# Reading a nanobody interface on a helix-turn-helix regulator

Target, an HTH-type transcriptional regulator from Lactococcus (possibly one domain of it): MISRRLLLFHLISDEALQDIKGGCLCGNIRRIRLDKLMTQDMLANKLYVTKQAISYWETGRRKPSIDNLIRLKHLFNVSYEELFK

Starting binder, a nanobody (VHH): QVQLQESGGGLVQAGGSLRLSCAASGQTRSIATMGWFRQAPGKEREFVALIPSRGGPAYYADSVQGRFTISRDNAETTVYLQMNSLKPEDTAVYYCAANVAYGFFLEIGAVYWGQGTQVTVSS

Co-folded model of the target and the binder:
Amino acid sequence: MISRRLLLFHLISDEALQDIKGGCLCGNIRRIRLDKLMTQDMLANKLYVTKQAISYWETGRRKPSIDNLIRLKHLFNVSYEELFK
Amino acid sequence: QVQLQESGGGLVQAGGSLRLSCAASGQTRSIATMGWFRQAPGKEREFVALIPSRGGPAYYADSVQGRFTISRDNAETTVYLQMNSLKPEDTAVYYCAANVAYGFFLEIGAVYWGQGTQVTVSS
Repeated sequence: MISRRLLLFHLISDEALQDIKGGCLCGNIRRIRLDKLMTQDMLANKLYVTKQAISYWETGRRKPSIDNLIRLKHLFNVSYEELFK
Repeated sequence: QVQLQESGGGLVQAGGSLRLSCAASGQTRSIATMGWFRQAPGKEREFVALIPSRGGPAYYADSVQGRFTISRDNAETTVYLQMNSLKPEDTAVYYCAANVAYGFFLEIGAVYWGQGTQVTVSS
């Protein structure tokens, strides 16, 4: 039986992230973070990453890993549609 | 529960100044950040500024950087927005908001909202 976490990995591939990285994901991470009144430090602490990692995701210099994308979606409590819209 | 009450809105001429206040009451010990959003007619609500509760830098939207200053009182239950060099495009309903962290790991911050206060900047 494939776990829900493994199924989510198969639903979000590197190719899907590349297609969306064209401005949707990085801007959406910043927008949703600010809508929740969170600093980058607060988000980094919740995700157990550095503030610099958050900054790189929000500027598009790096994409989050699949594990961190799943954590972001759950932490923000949003749909994948909202996260990638 | 946290309740937020804005005040200080009004009509001002372009180039003028206003100071908004927002008083928090209720379970205010759990407030992690406070901030301001605004919504102009026919537009989506947009972020204006935030300030963390335990020291740390304020953050501003690019459109207000250098003109607006967010601050808070020593008790950290009231937040202020000093708005200088106001422009007609700053006309909006301004909402105070607070991120309240209750310690649940899945609840990253319930955001509580005030009722809004109208700011109108005339030409």

## The site and the starting interface

Proteins of this family typically bind DNA through their helix-turn-helix. Everything below, structures and outcomes alike, is computed; nothing has been measured in a laboratory. Residues are numbered sequentially along each chain as shown, so the nanobody numbers do not follow an antibody numbering scheme.

The nanobody sits on a part of the target built from helices and the loops between them. The center of the contact is the target's Leu37. The binder's Thr33, in CDR1, reaches it with a side-chain hydrogen bond to its backbone and also rests against Leu37 and Met42. Leu50 in CDR2 and the framework residue Phe37 cover Leu37 too, and Phe37 also touches the target's Asp35. Another framework residue, Phe47, lies against Leu34.

Around this center, the binder's Pro52 and Tyr59, both in CDR2, meet the target's Thr39. In CDR3, Asn99 hydrogen-bonds through its side chain to the backbone of Lys36 and contacts Leu37. Further along the same loop, Ile108 covers Lys36, Met38 and Leu75, while Val111 lies on Lys36. The surface is therefore mixed: greasy side chains, exposed backbone and positive charge, all close together.

Each design below starts from the running best, the best design so far, and is compared with it. At the outset, that is the starting nanobody.

## The center, around Leu37

The first edit is Ala98→Arg, in CDR3. Ala98 is a small residue that only grazes the target's Leu37. Arginine is long and positively charged.

The design is predicted to bind far worse, and the running best stays as it is. The model finds no placement of the variant it can trust, so there are no new contacts to read. A likely reason is size: a long side chain replaces a very small one right beside the target.

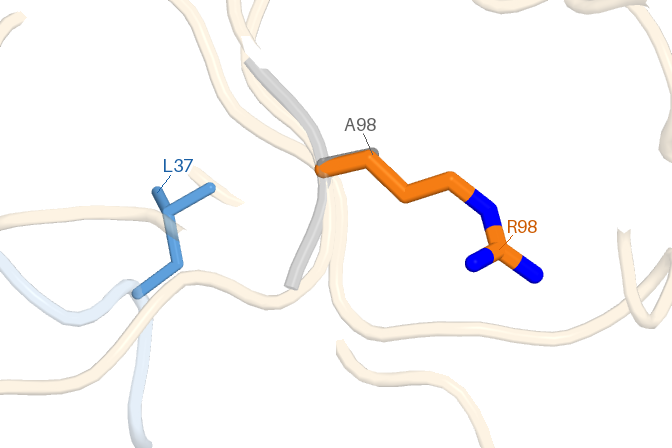
Ala98→Arg, with the variant laid onto the earlier design's pose and the target's Leu37 drawn; the old side chain is gray, the new one orange and the target's residues blue. In every panel, a dashed line is a polar contact in that particular model; the description keeps to bonds found in a majority of the models.

The next design carries two edits, Thr33→Val in CDR1 and Leu50→Lys in CDR2. Thr33 supplies the hydrogen bond to the backbone of Leu37 and touches Leu37 and Met42; Leu50 covers Leu37. Valine is close to threonine in size but lacks its hydroxyl, and lysine exchanges a greasy side chain for a charged one.

This design ranks far lower and is set aside. Again the model commits to no reliable pose. Valine's side chain cannot make threonine's hydrogen bond, and lysine puts a charge where leucine met leucine, so either edit could contribute. Since they come together, the result cannot be divided between them.

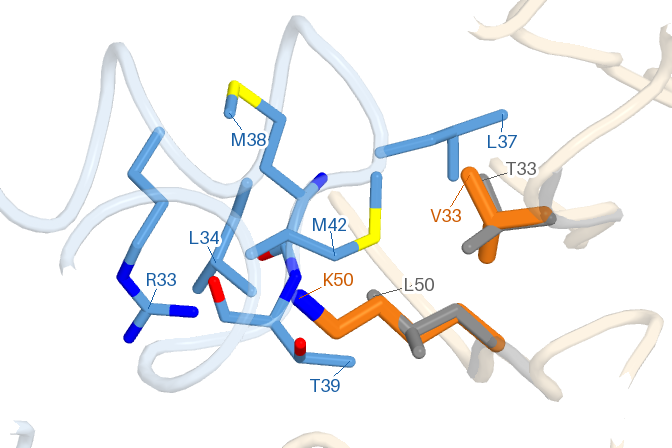
Leu50→Lys and Thr33→Val, with the variant laid onto the earlier design's pose and the target's Arg33, Leu34, Leu37, Met38, Thr39 and Met42 drawn.

Another pair follows: Gly35→Asp in CDR1 and Val111→Ile in CDR3. Gly35 has no side chain and just brushes the target's Leu37. Val111 rests on Lys36. One edit adds a negative charge; the other slightly enlarges a greasy residue.

The predicted effect is strongly negative, and the starting nanobody remains the running best. No dependable pose emerges. The aspartate, a charged side chain placed where there was none, is the more drastic change, but this design alone cannot show which edit is responsible.

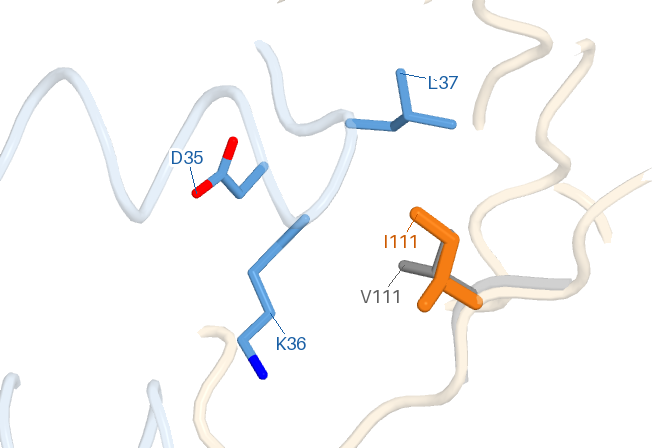
Val111→Ile, with the variant laid onto the earlier design's pose and the target's Asp35, Lys36 and Leu37 drawn.

Now consider Asn99→Arg, in CDR3. Asn99 uses its side chain to hydrogen-bond to the backbone of Lys36, and it touches Leu37. Arginine is also polar, but longer and positively charged.

The design ranks about level with the running best, so it is not carried forward. Arg99 keeps both the hydrogen bond to the backbone of Lys36 and the contact with Leu37, while Thr33 loses its contact with Met42. The preserved contacts probably explain why so little changes: both side chains can hydrogen-bond.

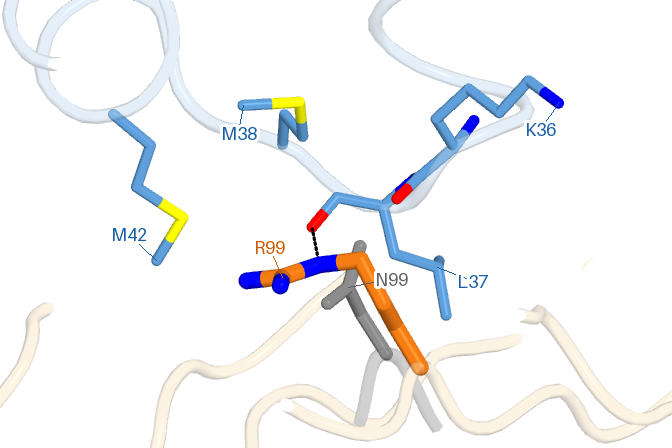
Asn99→Arg, with the target's Lys36, Leu37, Met38 and Met42 drawn.

Gly35 returns, this time with a single edit, Gly35→Arg. The old residue offers only its slight brush against Leu37; the new one is large and positively charged.

This design is far inferior by the score, and the running best is unchanged. The model gives no pose worth interpreting. The result fits the idea that position 35 has little room for a side chain, which would also suit the earlier design with aspartate here.

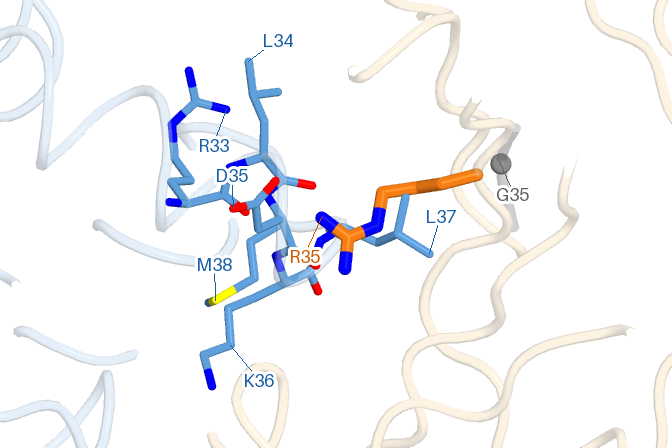
Gly35→Arg, with the variant laid onto the earlier design's pose and the target's Arg33, Leu34, Asp35, Lys36, Leu37 and Met38 drawn.

## Late CDR3 and the CDR2 edge

Ile108→Phe changes a CDR3 residue that covers the target's Lys36, Met38 and Leu75. Both side chains are greasy, but phenylalanine is larger, flat and aromatic.

The predicted effect is close to neutral, and the running best stays. Phe108 keeps its contact with Leu75 but gives up those with Lys36 and Met38. The remaining greasy contact may be part of the reason the loss costs so little.

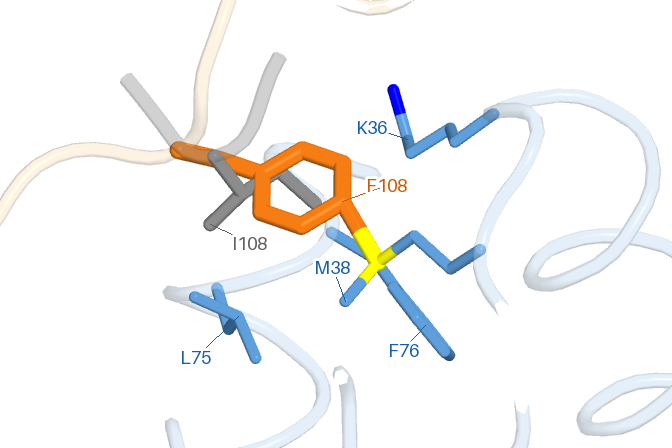
Ile108→Phe, with the target's Lys36, Met38, Leu75 and Phe76 drawn.

Val111→Ile now appears alone. As before, Val111 rests on the target's Lys36, and the edit makes a greasy side chain slightly larger.

By the score, this design is superior, and it becomes the running best. Ile111 still touches Lys36 and now reaches Leu37 as well. Elsewhere, the binder's Ala32 settles against Met42, and Tyr59 adds Leu34 to its contacts. The extra greasy bulk near Leu37 is a plausible cause. The result also casts new light on the earlier pair: with isoleucine favorable here by itself, the aspartate at position 35 becomes the likelier source of that failure.

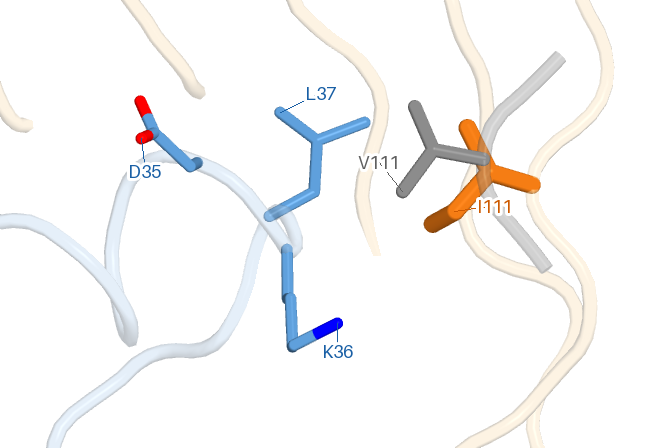
Val111→Ile, with the target's Asp35, Lys36 and Leu37 drawn.

The next edit is Tyr59→Ile, in CDR2. In the running best, Tyr59 touches the target's Leu34 and Thr39. Isoleucine is smaller, with neither the aromatic ring nor the hydroxyl.

The design is predicted to bind more tightly, and it is carried forward as the new running best. Yet the visible contacts shrink: Ile59 keeps Thr39 but not Leu34, and the neighboring Pro52 lets go of Thr39. The contacts do not explain the gain.

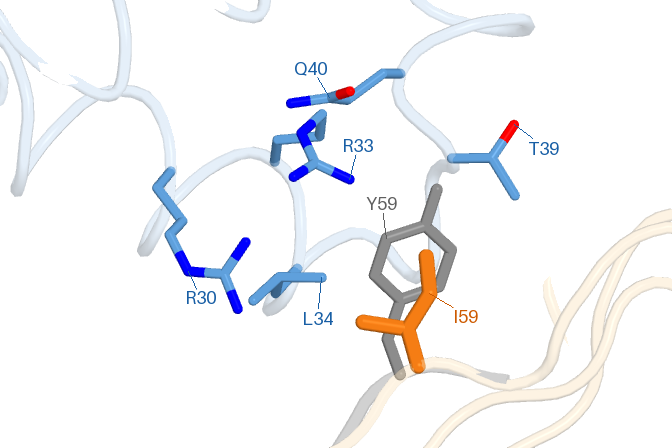
Tyr59→Ile, with the target's Arg30, Arg33, Leu34, Thr39 and Gln40 drawn.

## The CDR3 arm and the CDR1 edge

Phe105→Pro alters a CDR3 residue that makes only light contact with the target's Lys46. A large aromatic side chain gives way to a compact one.

This design is predicted to bind worse, and the running best holds. Pro105 actually rests against Tyr48, so the local contacts do not account for the drop. Losing the large aromatic group may matter, but the model does not show how.

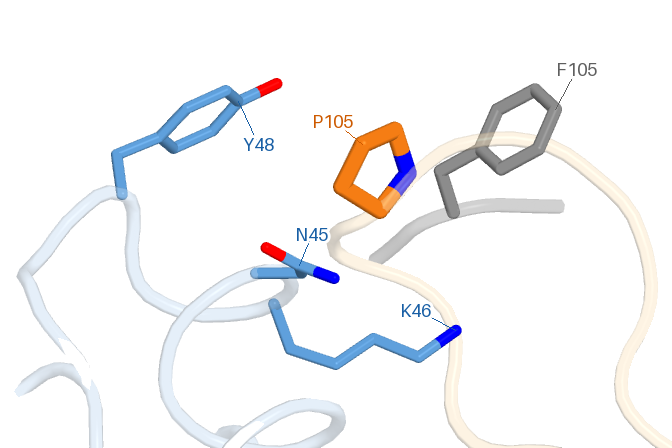
Phe105→Pro, with the old binder laid onto the new pose and the target's Asn45, Lys46 and Tyr48 drawn.

One position along, Leu106→Gly removes a greasy side chain altogether. Leu106 lightly touches the target's Leu75.

The design ranks far lower and is dropped. Gly106 still lies near Leu75, but the whole pose shifts, and Ile59 loses its hold on Thr39. The loss of leucine's greasy bulk is the probable cause, with consequences well beyond its own modest contact.

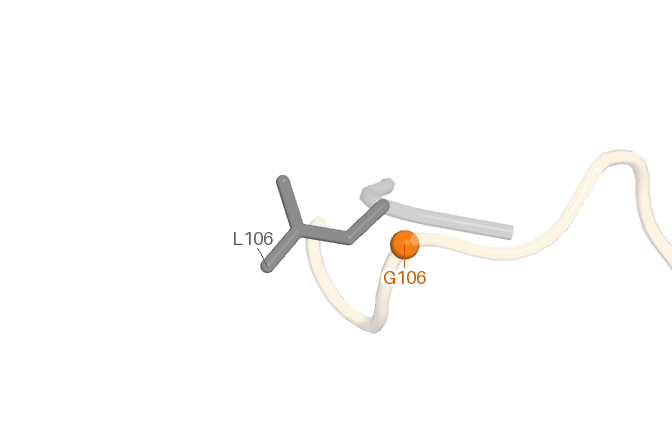
Leu106→Gly, with no target residue close enough to be drawn.

Ala32→Ser, in CDR1, is a small change in size but adds a hydroxyl. Ala32 lies at the edge of the target's Met42.

The predicted effect is negative, and the running best remains in place. Ser32 keeps the same light touch on Met42. Nearby, Thr33 loses its contact with Met42, while Pro52 regains Thr39. A polar group beside a greasy methionine is a reasonable suspect, though the contacts offer only weak support.

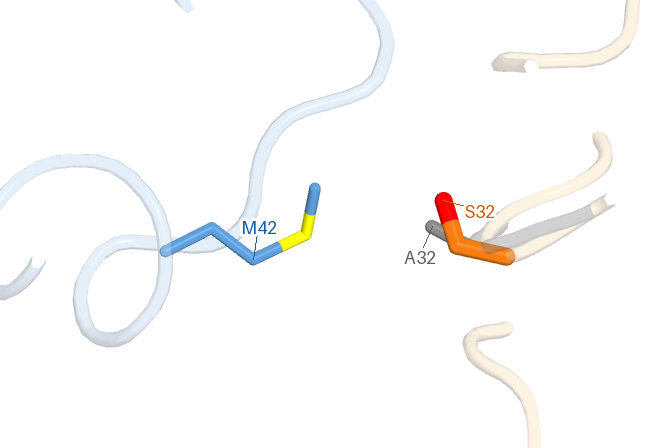
Ala32→Ser, with the target's Met42 drawn.

Ile108→Phe comes back on the improved background. Here Ile108 touches Phe76 on the target in addition to Lys36, Met38 and Leu75.

As on the starting nanobody, the design ranks about the same as the running best, which is kept. This time Phe108 abandons all those contacts and merely skims Lys46. The near-tie suggests that the isoleucine's contacts carry little weight in the prediction.

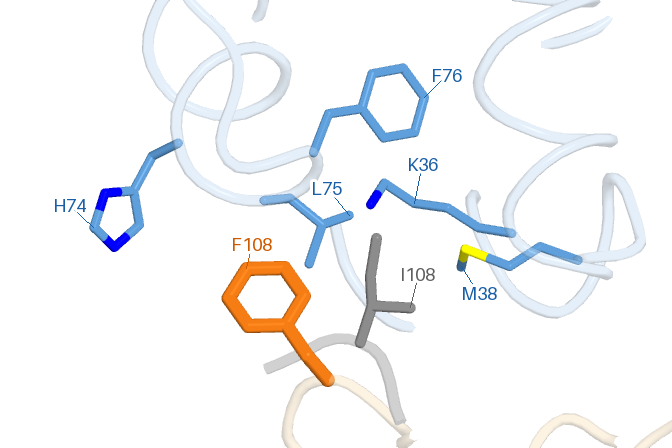
Ile108→Phe, with the target's Lys36, Met38, His74, Leu75 and Phe76 drawn.

The same position then receives Ile108→Pro, a smaller residue in place of the one that covers Lys36, Met38, Leu75 and Phe76.

Once more there is hardly any predicted change, and the running best carries on. Pro108 keeps only a faint touch on Leu75. With phenylalanine and proline both near neutral, position 108 looks tolerant of size and shape.

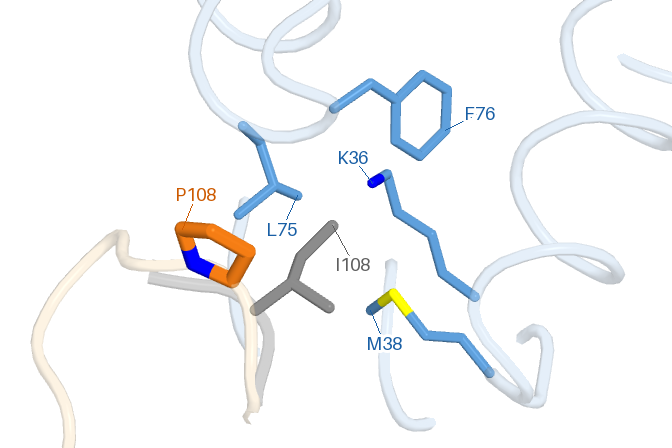
Ile108→Pro, with the target's Lys36, Met38, Leu75 and Phe76 drawn.

## Position 99, facing Lys36 and Leu37

Asn99→Phe replaces the polar residue that hydrogen-bonds to the backbone of Lys36 and touches Leu37. Phenylalanine is large, aromatic and greasy.

The design is predicted to bind far more weakly and is not kept. No trustworthy pose results. Phenylalanine's side chain cannot make the hydrogen bond that asparagine makes, which is a likely part of the trouble.

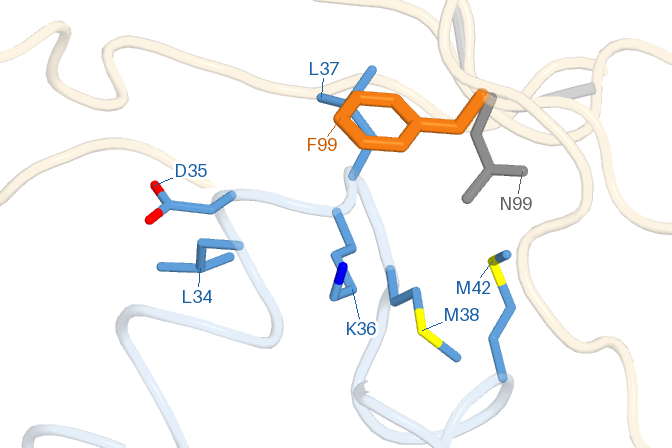
Asn99→Phe, with the variant laid onto the earlier design's pose and the target's Leu34, Asp35, Lys36, Leu37, Met38 and Met42 drawn.

Asn99→Leu tests the same position with a greasy residue nearer to asparagine in size. The contacts at stake are again the hydrogen bond to Lys36 and the touch on Leu37.

This design, too, is far inferior by the score, and the running best stands. The model again reaches no confident placement. Since leucine is much closer to asparagine in size than phenylalanine is, lost polarity looks a better explanation than bulk.

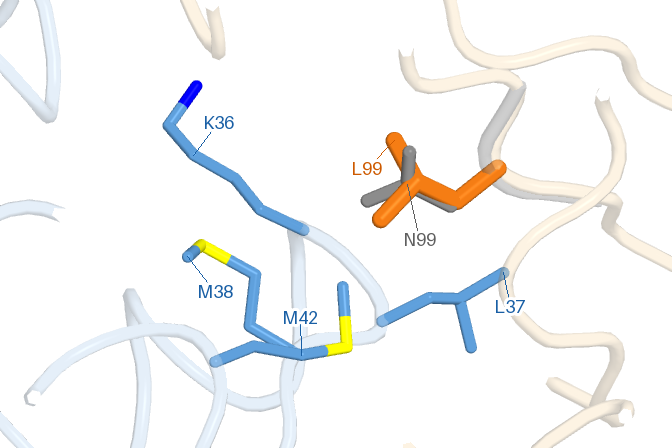
Asn99→Leu, with the variant laid onto the earlier design's pose and the target's Lys36, Leu37, Met38 and Met42 drawn.

The next design combines Asn99→Arg with Tyr102→Ser, both in CDR3. Asn99 has the contacts just described, whereas Tyr102 has no steady contact with the target. Arginine brings length and charge; serine is far smaller than tyrosine.

The design ranks higher, and it replaces the running best. Arg99 hydrogen-bonds through its side chain to the backbone of both Lys36 and Leu37, and touches Leu37 and Met38. Ser102 forms a hydrogen bond to Lys46 through its own backbone, not its hydroxyl. Thr33 again loses Met42. Arginine's longer polar side chain fits the added contacts, but arginine alone was about neutral on the starting nanobody, so the gain may depend on serine, on the pairing or on the changed background.

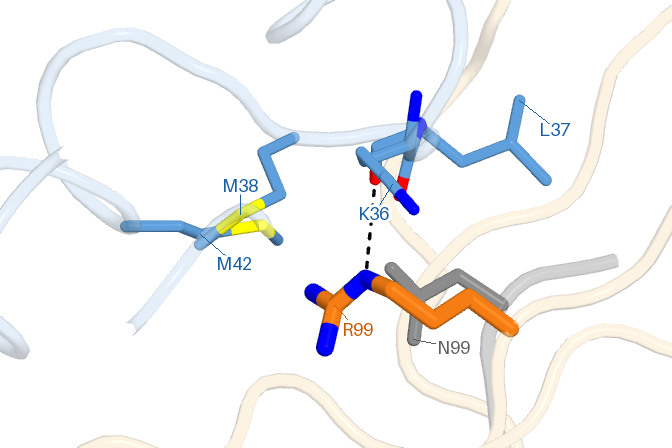
Asn99→Arg, with the target's Lys36, Leu37, Met38 and Met42 drawn.

## What this target wants from a binder

That last design is the overall best. It carries Tyr59→Ile, Asn99→Arg, Tyr102→Ser and Val111→Ile, and is predicted to bind far better than the starting nanobody, with moderate confidence in its modelled interface.

Final binder: QVQLQESGGGLVQAGGSLRLSCAASGQTRSIATMGWFRQAPGKEREFVALIPSRGGPAIYADSVQGRFTISRDNAETTVYLQMNSLKPEDTAVYYCAARVASGFFLEIGAIYWGQGTQVTVSS

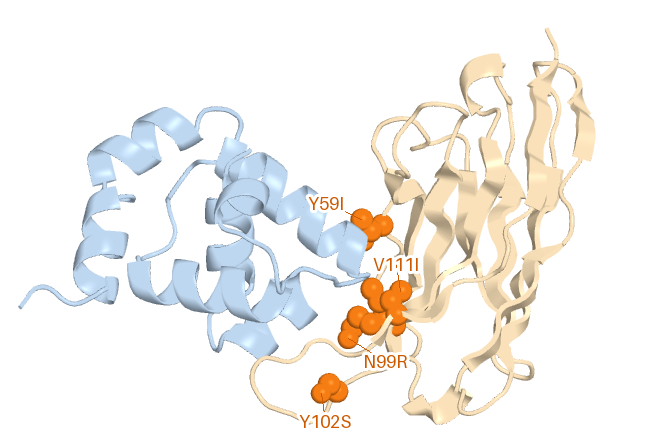
The whole final complex, with the target pale blue, the binder pale orange and the side chains that differ from the start shown as orange spheres.

The predictions favor a binder that closes neatly over the target's Leu37. Small residues suit positions 35 and 98, where arginine does great predicted harm. Aspartate at 35 probably does too, though it was tried only alongside another edit. Thr33 and Leu50 both contact Leu37 and look worth keeping, but they were changed only together, so their separate importance is unknown.

Position 99 calls for a polar side chain that can hydrogen-bond to the backbone of Lys36. Asparagine and arginine both do this in the models, while leucine and phenylalanine fail badly. Arginine's advantage over asparagine is uncertain, because it appears only in company with serine at 102. Positive charge is thus acceptable at 99 even though it is harmful at 98: the exact position matters more than a general rule about charge.

Greasy, branched isoleucine is favored at 111, beside Lys36, and at 59, beside Thr39, although the benefit at 59 has no clear explanation in the contacts. On the CDR3 arm, the predictions favor keeping Phe105 and especially Leu106, which face Tyr48 and the His74 and Leu75 region in the final model. Alanine is preferred to serine at 32, near Met42. Position 108 is permissive, and so a reasonable place to vary the sequence for other purposes.

The broader lesson is that contacts are clues, not a tally. Ile108 touches much and can be replaced with little predicted cost; Leu106 touches little in the design where it is edited, yet removing its side chain disturbs the whole pose.